# Tuning a minibinder against a DUF5659 domain

Let's begin with the surface the binder covers. It runs from a pair of strands, across several loops, to a helix bearing a tryptophan, and it mixes greasy side chains with polar and charged ones. It belongs to our target, a DUF5659 domain-containing protein from Candidatus Woesebacteria.

Here is the target sequence: MEKQTELFKTSDIKSSAYLLTEGISIVKIIKSDPQKVHFCFPNTPEVKNLLQRYWTNRASANPRLLFDNFDYLKGLIHRDYEI

And here is our starting binder, 94 residues long: SKLDEKALSEIKDIMNKDEEVGKEAIRILKQAIELLESKGDIVPVFDFLMNFVNKPDEEVGDVAEEILKKLSDYNAKVGEEIFKKFLLKIKKLL

Predicted starting complex, target first:
């Protein structure tokens, strides 16, 4: 039996904004708890390597895009338009 | 230092929200710090913690992610050399 995780789930908005800025797309958003929104990304070596750089303070990103993506994610958290 | 004490206190607060989840988080963090001791680099520490963020146990994963964020913030604040010393110090205090 393989134990596989198809998606990388995270509740951290800042690292998620960094992934978006690097061109990684969100696969889905889980809002089962208003205080714990999870952003889901592909669980790939590319995403892992980007996060390694982010968490070790070795990442570099366009600041305008980073702020725009952060604002975008904050908007998704606060909107309840899913039908 | 005062910064170290504050950072450790914040990590303990994260782990104390639930007794059973906290015990597992302590075990995970100690194991992560052992990788620093054996590898001499902080990357394996963060890689180890990230494995638990993405695990099926969502409660442990959430705590691991909160700890990961605090450690990353502290590394950025004090720099990698001080951060390594902090990790080795807190292993003994956990």
């Amino acid at each position: 039996m393989e134990k596989q995780t198809e998606l990388f789930k995270t509740s951290d908005i800042k690292s998620s904004a960094y992934l978006l800025t690097e061109g990684i797309s969100i696969v889905k958003i889980i809002k089962s708890d208003p205080q714990k929104v999870h952003f889901c990304f592909p669980n790939t070596p590319e995403v892992k390597n980007l996060l390694q750089r982010y968490w070790t303070n070795r990442a570099s990103a366009n600041p305008r895009l980073l702020f725009d993506n952060f604002d975008y994610l904050k908007g998704l958290i606060h909107r309840d338009y899913e039908i | 230092s005062k910064l170290d004490e504050k950072a450790l206190s914040e990590i303990k607060d994260i782990m104390n929200k639930d007794e059973e989840v906290g015990k597992e988080a302590i075990r995970i963090l100690k194991q992560a710090i052992e990788l620093l001791e054996s590898k001499g680099d902080i990357v394996p520490v963060f890689d180890f913690l990230m494995n638990f963020v993405n695990k099926p146990d969502e409660e442990v994963g959430d705590v691991a992610e909160e700890i990961l964020k605090k450690l990353s913030d502290y590394n950025a604040k004090v720099g990698e050399e001080i951060f390594k010393k902090f990790l080795l110090k807190i292993k003994k205090l956990l």

The binder's third and fourth helices make most of the contacts. Every structure here is computed, and every verdict on binding is a prediction from a modeled interface, with nothing measured. Each trial makes two swaps in the binder and is compared with the baseline, the best design up to that point.

## Trial 1: Asparagine in place of Asp62, tyrosine in place of Leu68

This pair comes out far behind in the prediction. In the baseline, Asp62 forms a salt bridge with the target's Lys36 and a hydrogen bond with its His38, while Leu68 rests against its Trp55. Lost charge or added bulk could be responsible, but the variant has no reliable pose to inspect.

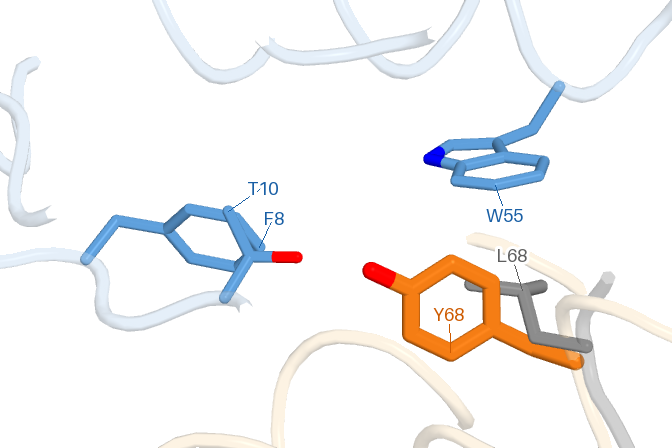
Tyrosine in place of Leu68 near the target's Phe8, Thr10 and Trp55, with the old side chain gray, the new one orange and target residues blue. These views use one predicted model apiece and draw its polar contacts as dashes; some don't hold up in repeat predictions, and the text doesn't count them.

## Trial 2: Aspartate in place of Glu65, phenylalanine in place of Glu80

These swaps are predicted to weaken binding. Glu65, on the fourth helix, hydrogen-bonds to the target's Thr10 and Ser11; the shorter aspartate reaches only Ser11. On the fifth helix, phenylalanine gives up a salt bridge to the target's Arg58. The binder's Lys69 also loses its bridge to the target's Asp12, and small gains elsewhere apparently fail to compensate.

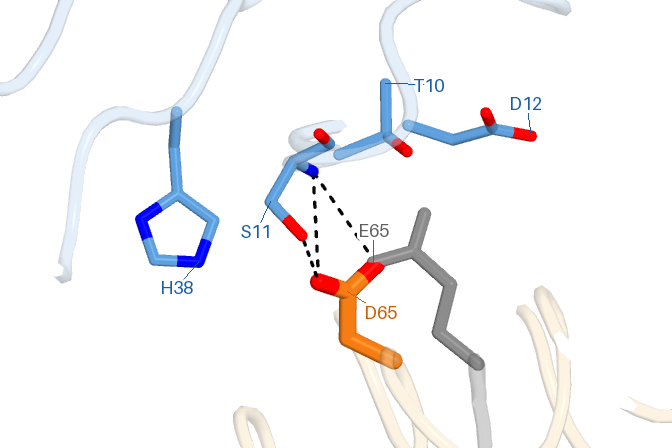
Aspartate in place of Glu65, with the target's Thr10, Ser11, Asp12 and His38.

## Trial 3: Lysine in place of Glu65, valine in place of Ala76

The prediction puts this variant behind. Valine makes fuller contact with the target's Asn57 than alanine does. Lysine still bonds to the target's Ser11, but loses Thr10 and brings a positive charge near Lys36, where repulsion is a plausible cost.

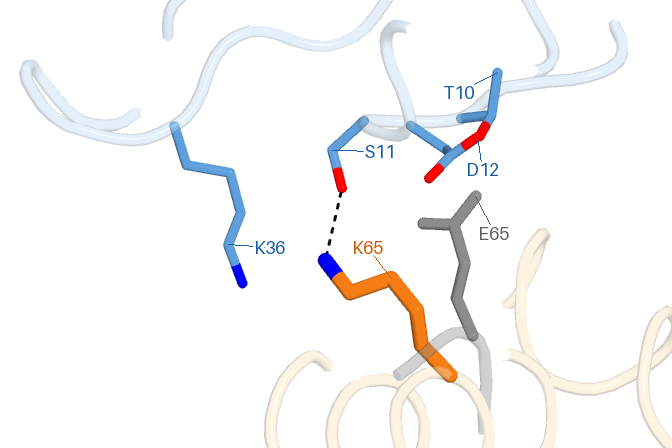
Lysine in place of Glu65, with the target's Thr10, Ser11, Asp12 and Lys36.

## Trial 4: Lysine in place of Glu58, leucine in place of Asn75

The predicted effect is neutral, so the baseline stays. Glu58 lies against the target's His38, which lysine only grazes, while leucine settles against the target's Thr56. A small loss and a small gain may cancel, or both may matter little.

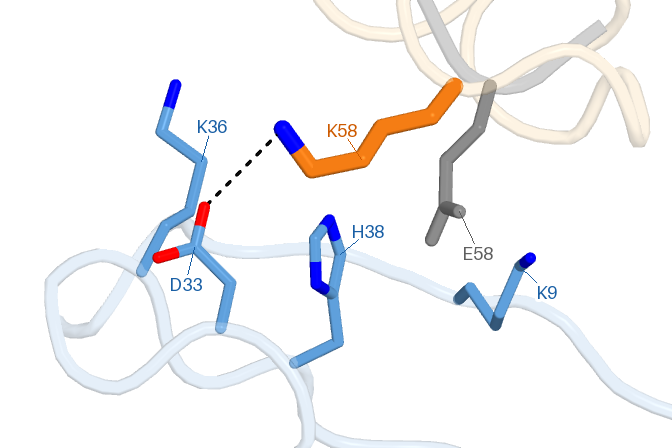
Lysine in place of Glu58, with the target's Lys9, Asp33, Lys36 and His38.

## Trial 5: Isoleucine in place of Val43, aspartate in place of Glu65

This variant comes out level in the prediction, and we keep the baseline. Isoleucine, on the third helix, meets the target's Gln52 just as valine does. Aspartate again loses the target's Thr10, and the binder's Lys69 loses its salt bridge. New contacts from the binder's Met50, Asn75 and Ala76 may offset this, so shortening position 65 is not always costly.

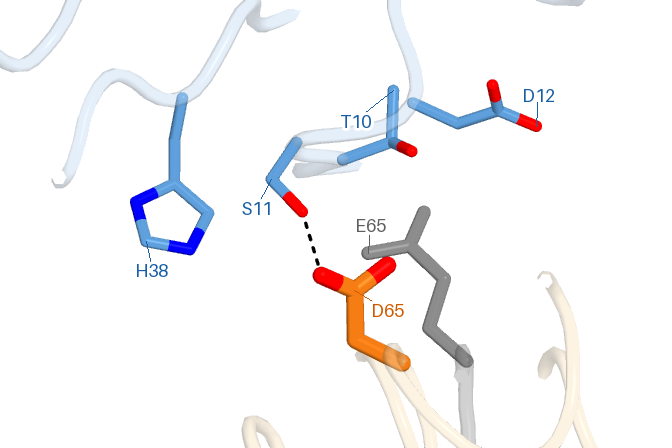
Aspartate in place of Glu65, beside the target's Thr10, Ser11, Asp12 and His38.

## Trial 6: Leucine in place of Phe46, arginine in place of Glu65

Predicted binding weakens sharply. The baseline's Phe46 covers the target's Trp55 and Thr56, and leucine offers less surface for that job. Arginine reverses the charge of the side chain bonded to the target's Thr10 and Ser11. Either could hurt, and no dependable pose emerges to tell us which.

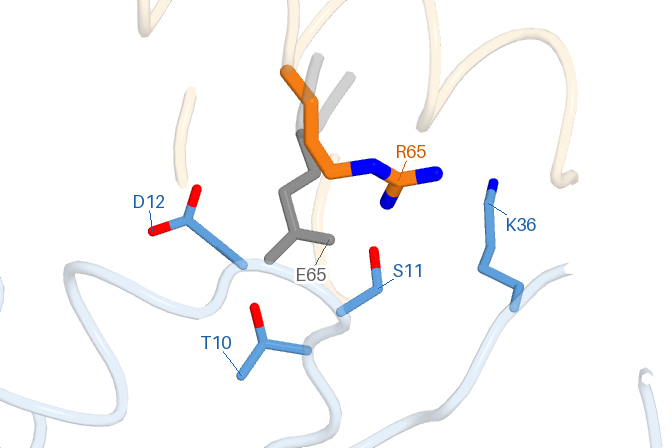
Arginine in place of Glu65, with the target's Thr10, Ser11, Asp12 and Lys36.

## Trial 7: Serine in place of Lys55, aspartate in place of Glu58

This pair comes out ahead in the prediction and becomes the baseline. Binder position 55, in a loop, has no lasting target contact with either residue. Aspartate trades glutamate's contact with the target's His38 for a salt bridge to its Lys9. The charge is unchanged, so the shorter chain probably positions it better, though serine may help indirectly.

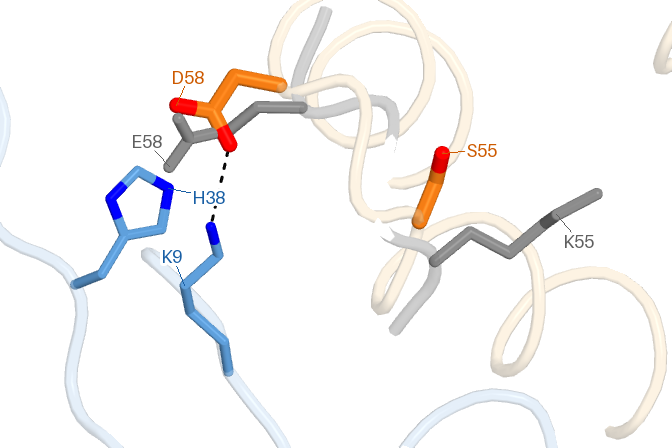
Aspartate in place of Glu58 and serine in place of Lys55, with the target's Lys9 and His38.

## Trial 8: Glutamate in place of Phe46, glycine in place of Val53

These swaps are predicted to be strongly deleterious. In this baseline, Phe46 leans on the target's Thr56 and Val53 on its Phe8. We have no trustworthy pose afterward, but both swaps remove hydrophobic surface, and glycine may also loosen the third helix.

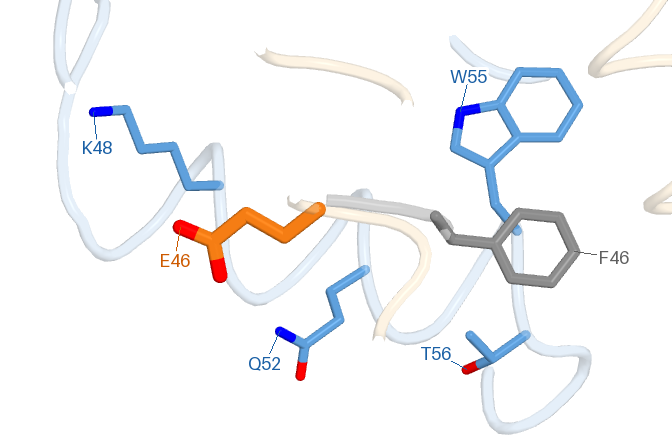
Glutamate in place of Phe46, laid onto the earlier design's pose, with the target's Lys48, Gln52, Trp55 and Thr56.

## Trial 9: Glutamine in place of Asp47, glutamine in place of Asp62

Predicted binding hardly moves, and the baseline stands. Gln47 still touches the target's Gln52, without aspartate's hydrogen bond. Gln62 turns the salt bridge with the target's Lys36 into a hydrogen bond. Neither charge seems essential, although two new contacts elsewhere may mask a cost.

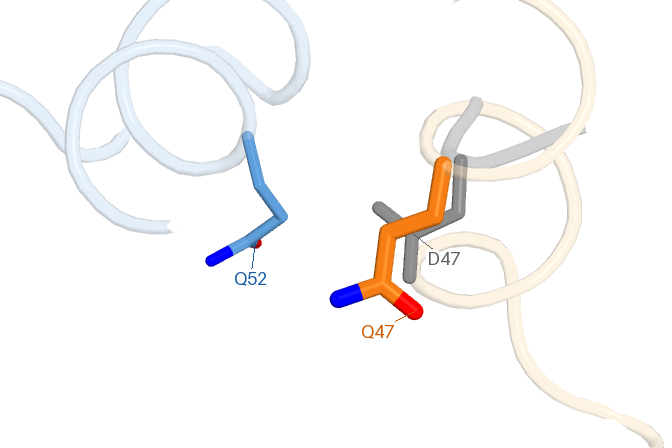
Glutamine in place of Asp47, with the target's Gln52.

## Trial 10: Asparagine in place of Asp58, tyrosine in place of Leu68

The variant falls far behind in the prediction. Asparagine reduces the bridge with the target's Lys9 to a hydrogen bond. Tyrosine keeps leucine's contact with the target's Trp55 and even adds a hydrogen bond. Still, both trials containing Tyr68 fare very poorly, which suggests the ring is too bulky, though it is never tested alone.

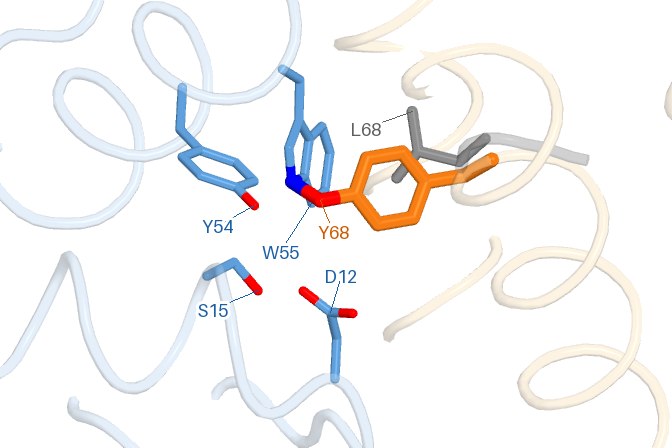
Tyrosine in place of Leu68, with the target's Asp12, Ser15, Tyr54 and Trp55.

## Trial 11: Histidine in place of Glu65, methionine in place of Lys69

Together these are predicted to weaken binding. Histidine leaves the target's Thr10 and Ser11 for its Asp12 and Trp55. Methionine keeps lysine's contact with that tryptophan but cannot form a salt bridge with Asp12. The new contacts seem a poor exchange for the old polar network.

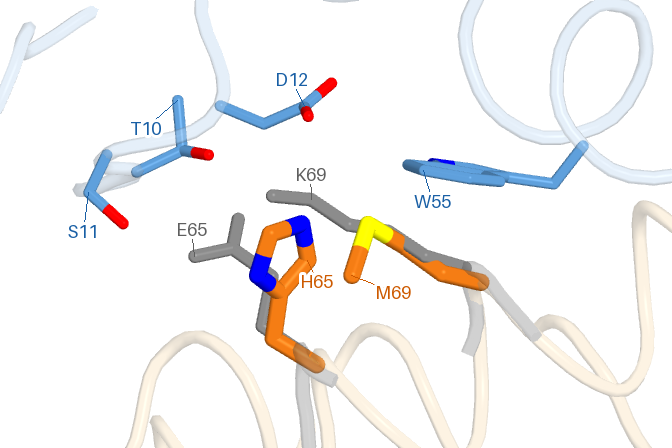
Histidine in place of Glu65 and methionine in place of Lys69, with the target's Thr10, Ser11, Asp12 and Trp55.

## Trial 12: Glutamate in place of Asp58, leucine in place of Glu80

This design comes out behind in the prediction. Glutamate returns to the target's His38, abandoning Lys9, and leucine has no stable partner where Glu80 pairs with the target's Arg58. Two salt bridges disappear at once, so we can't divide the likely cost between them.

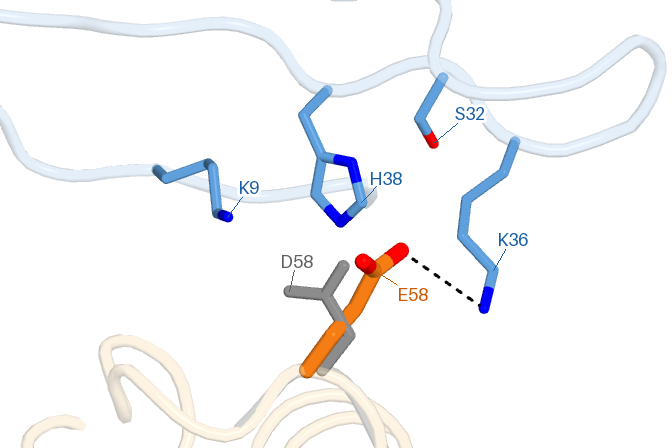
Glutamate in place of Asp58, with the target's Lys9, Ser32, Lys36 and His38.

## Trial 13: Methionine in place of Asn54, serine in place of Lys69

The pair is predicted to be deleterious. Asn54, ending the third helix, hydrogen-bonds to the target's backbone at Leu7 and Lys9; methionine keeps only the contact with Phe8. Serine still touches the target's Trp55 but loses Asp12. Packing survives at both sites, which points to the missing polar bonds.

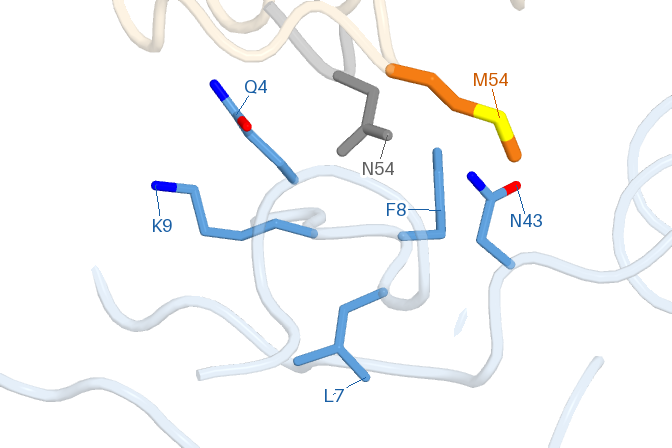
Methionine in place of Asn54, with the target's Gln4, Leu7, Phe8, Lys9 and Asn43.

## Trial 14: Aspartate in place of Glu65, serine in place of Ala76

Here we see a large drop in predicted binding. Serine gains contact with the target's Asn57, but aspartate loses glutamate's hydrogen bonds and merely brushes the target's Ser11. Aspartate keeps a bond there in the milder trials 2 and 5, so its cost may depend on the accompanying swap.

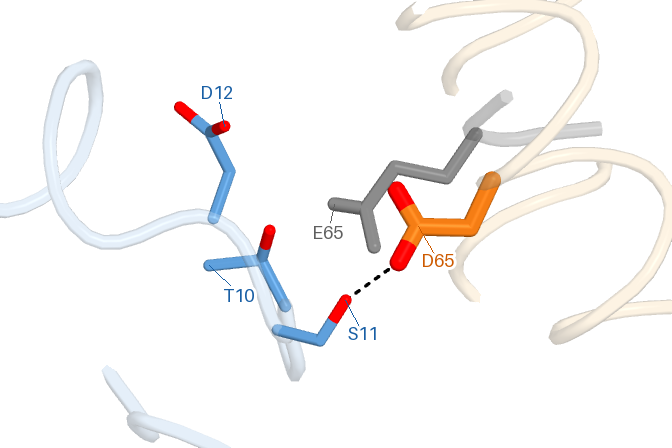
Aspartate in place of Glu65, with the target's Thr10, Ser11 and Asp12.

## Trial 15: Leucine in place of Met50, alanine in place of Ser72

These swaps are predicted to strengthen binding, and we carry both forward. Leucine touches the same target residues as methionine: Leu51, Gln52 and Trp55. Alanine stays against that tryptophan but loses serine's bond to its backbone. The binder's Asn51 gains a hydrogen bond to the target's Lys48, while its Ile42 slips off Thr56. These contacts don't clearly explain the gain; leucine's lower flexibility or alanine's preference for helices may contribute.

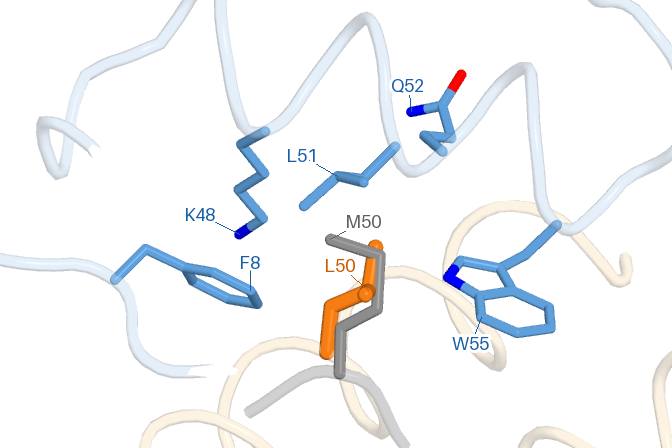
Leucine in place of Met50, with the target's Phe8, Lys48, Leu51, Gln52 and Trp55.

## Trial 16: Asparagine in place of Asp47, aspartate in place of Asn51

The predicted effect is beneficial, giving us a new baseline. In effect, a negative charge moves one turn along the third helix. Asp51 upgrades the hydrogen bond with the target's Lys48 to a salt bridge, while Asn47 lies against Lys48 and Gln52, losing the bond to the latter. The binder's Ile42 and Phe46 also regain the target's Thr56 and Trp55, respectively. Better charge placement is a likely explanation.

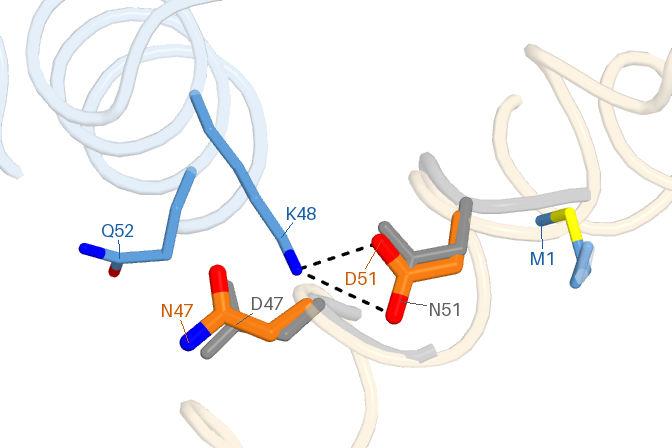
Asparagine in place of Asp47 and aspartate in place of Asn51, with the target's Met1, Lys48 and Gln52.

## Trial 17: Leucine in place of Ile42, serine in place of Ala72

The prediction is essentially a tie, so neither swap is kept. Leucine loses isoleucine's contact with the target's Thr56. Serine restores the bond to the backbone of the target's Trp55, and its own backbone bonds to Asn57. These changes may balance, or simply be minor.

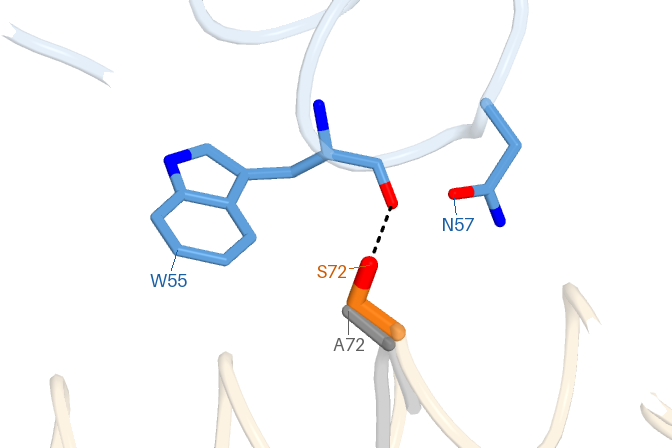
Serine in place of Ala72, with the target's Trp55 and Asn57.

## Trial 18: Glutamate in place of Ile42, leucine in place of Val53

This variant lands behind in the prediction. Glutamate trades the target's Thr56 for a salt bridge with its Arg58, and leucine keeps valine's contact with Phe8 while adding a backbone bond to Lys9. But the binder's Asn54 loses both bonds to the target's backbone, and its Phe46 leaves Trp55. Those losses appear to outweigh the gains.

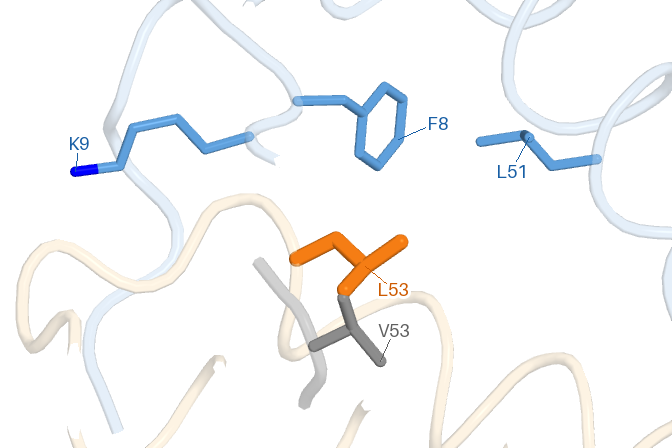
Leucine in place of Val53, with the target's Phe8, Lys9 and Leu51.

## Trial 19: Aspartate in place of Glu65, methionine in place of Lys69

These swaps are predicted to weaken binding severely. Aspartate hardly reaches the target's Thr10 and Ser11, and methionine touches Asp12 and Trp55 without lysine's salt bridge. The binder's Asp62 also loses the target's Lys36, so much of the fourth helix's polar anchoring seems to fail together.

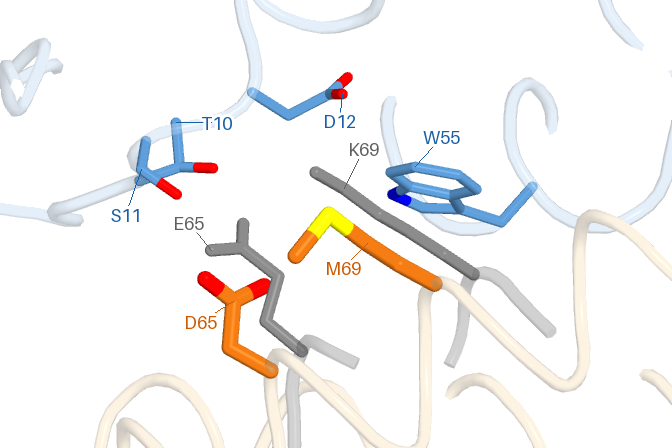
Methionine in place of Lys69 and aspartate in place of Glu65, with the target's Thr10, Ser11, Asp12 and Trp55.

## What this target wants from a binder

The best design is the one from trial 16, which carries Asn47, Leu50, Asp51, Ser55, Asp58 and Ala72. It comes out far ahead of the start in the prediction, with a confidently modeled interface.

Here is its sequence: SKLDEKALSEIKDIMNKDEEVGKEAIRILKQAIELLESKGDIVPVFNFLLDFVNSPDDEVGDVAEEILKKLADYNAKVGEEIFKKFLLKIKKLL

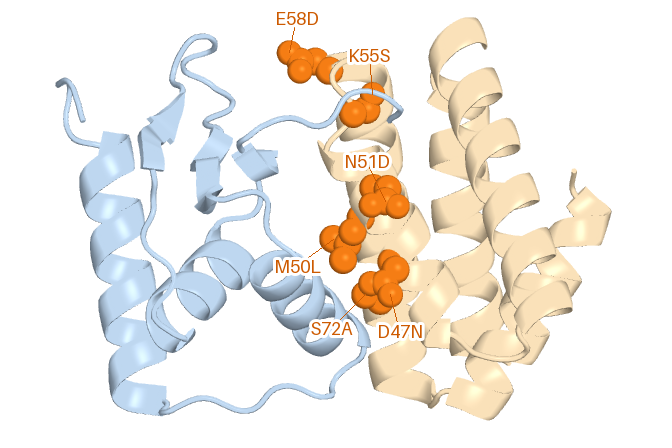
The final complex, with the target pale blue, the binder pale orange and side chains that differ from the start as orange spheres.

Because the swaps come in pairs, our lessons about single positions are inferences. The predictions favor a hydrophobic center: the binder's Phe46, Leu68 and a small residue at 72 against the target's Trp55, Leu50 against its Leu51, and Val53 against its Phe8.

Around that center, they favor polar side chains with the proper reach. The binder's Glu65 bonds to the target's Thr10 and Ser11, and its Asn54 to the backbone of the target's strand. The binder's Asp51, Asp58 and Glu80 pair with the target's Lys48, Lys9 and Arg58, respectively, and its Lys69 with the target's Asp12. Binder position 62, facing the target's Lys36, appears to accept aspartate or glutamine.

The predictions argue against tyrosine at binder position 68, a positive charge or usually a shorter acid at 65, losing the ring at 46, and removing the charges at 69 and 80. They favor new contacts that leave these anchors in place.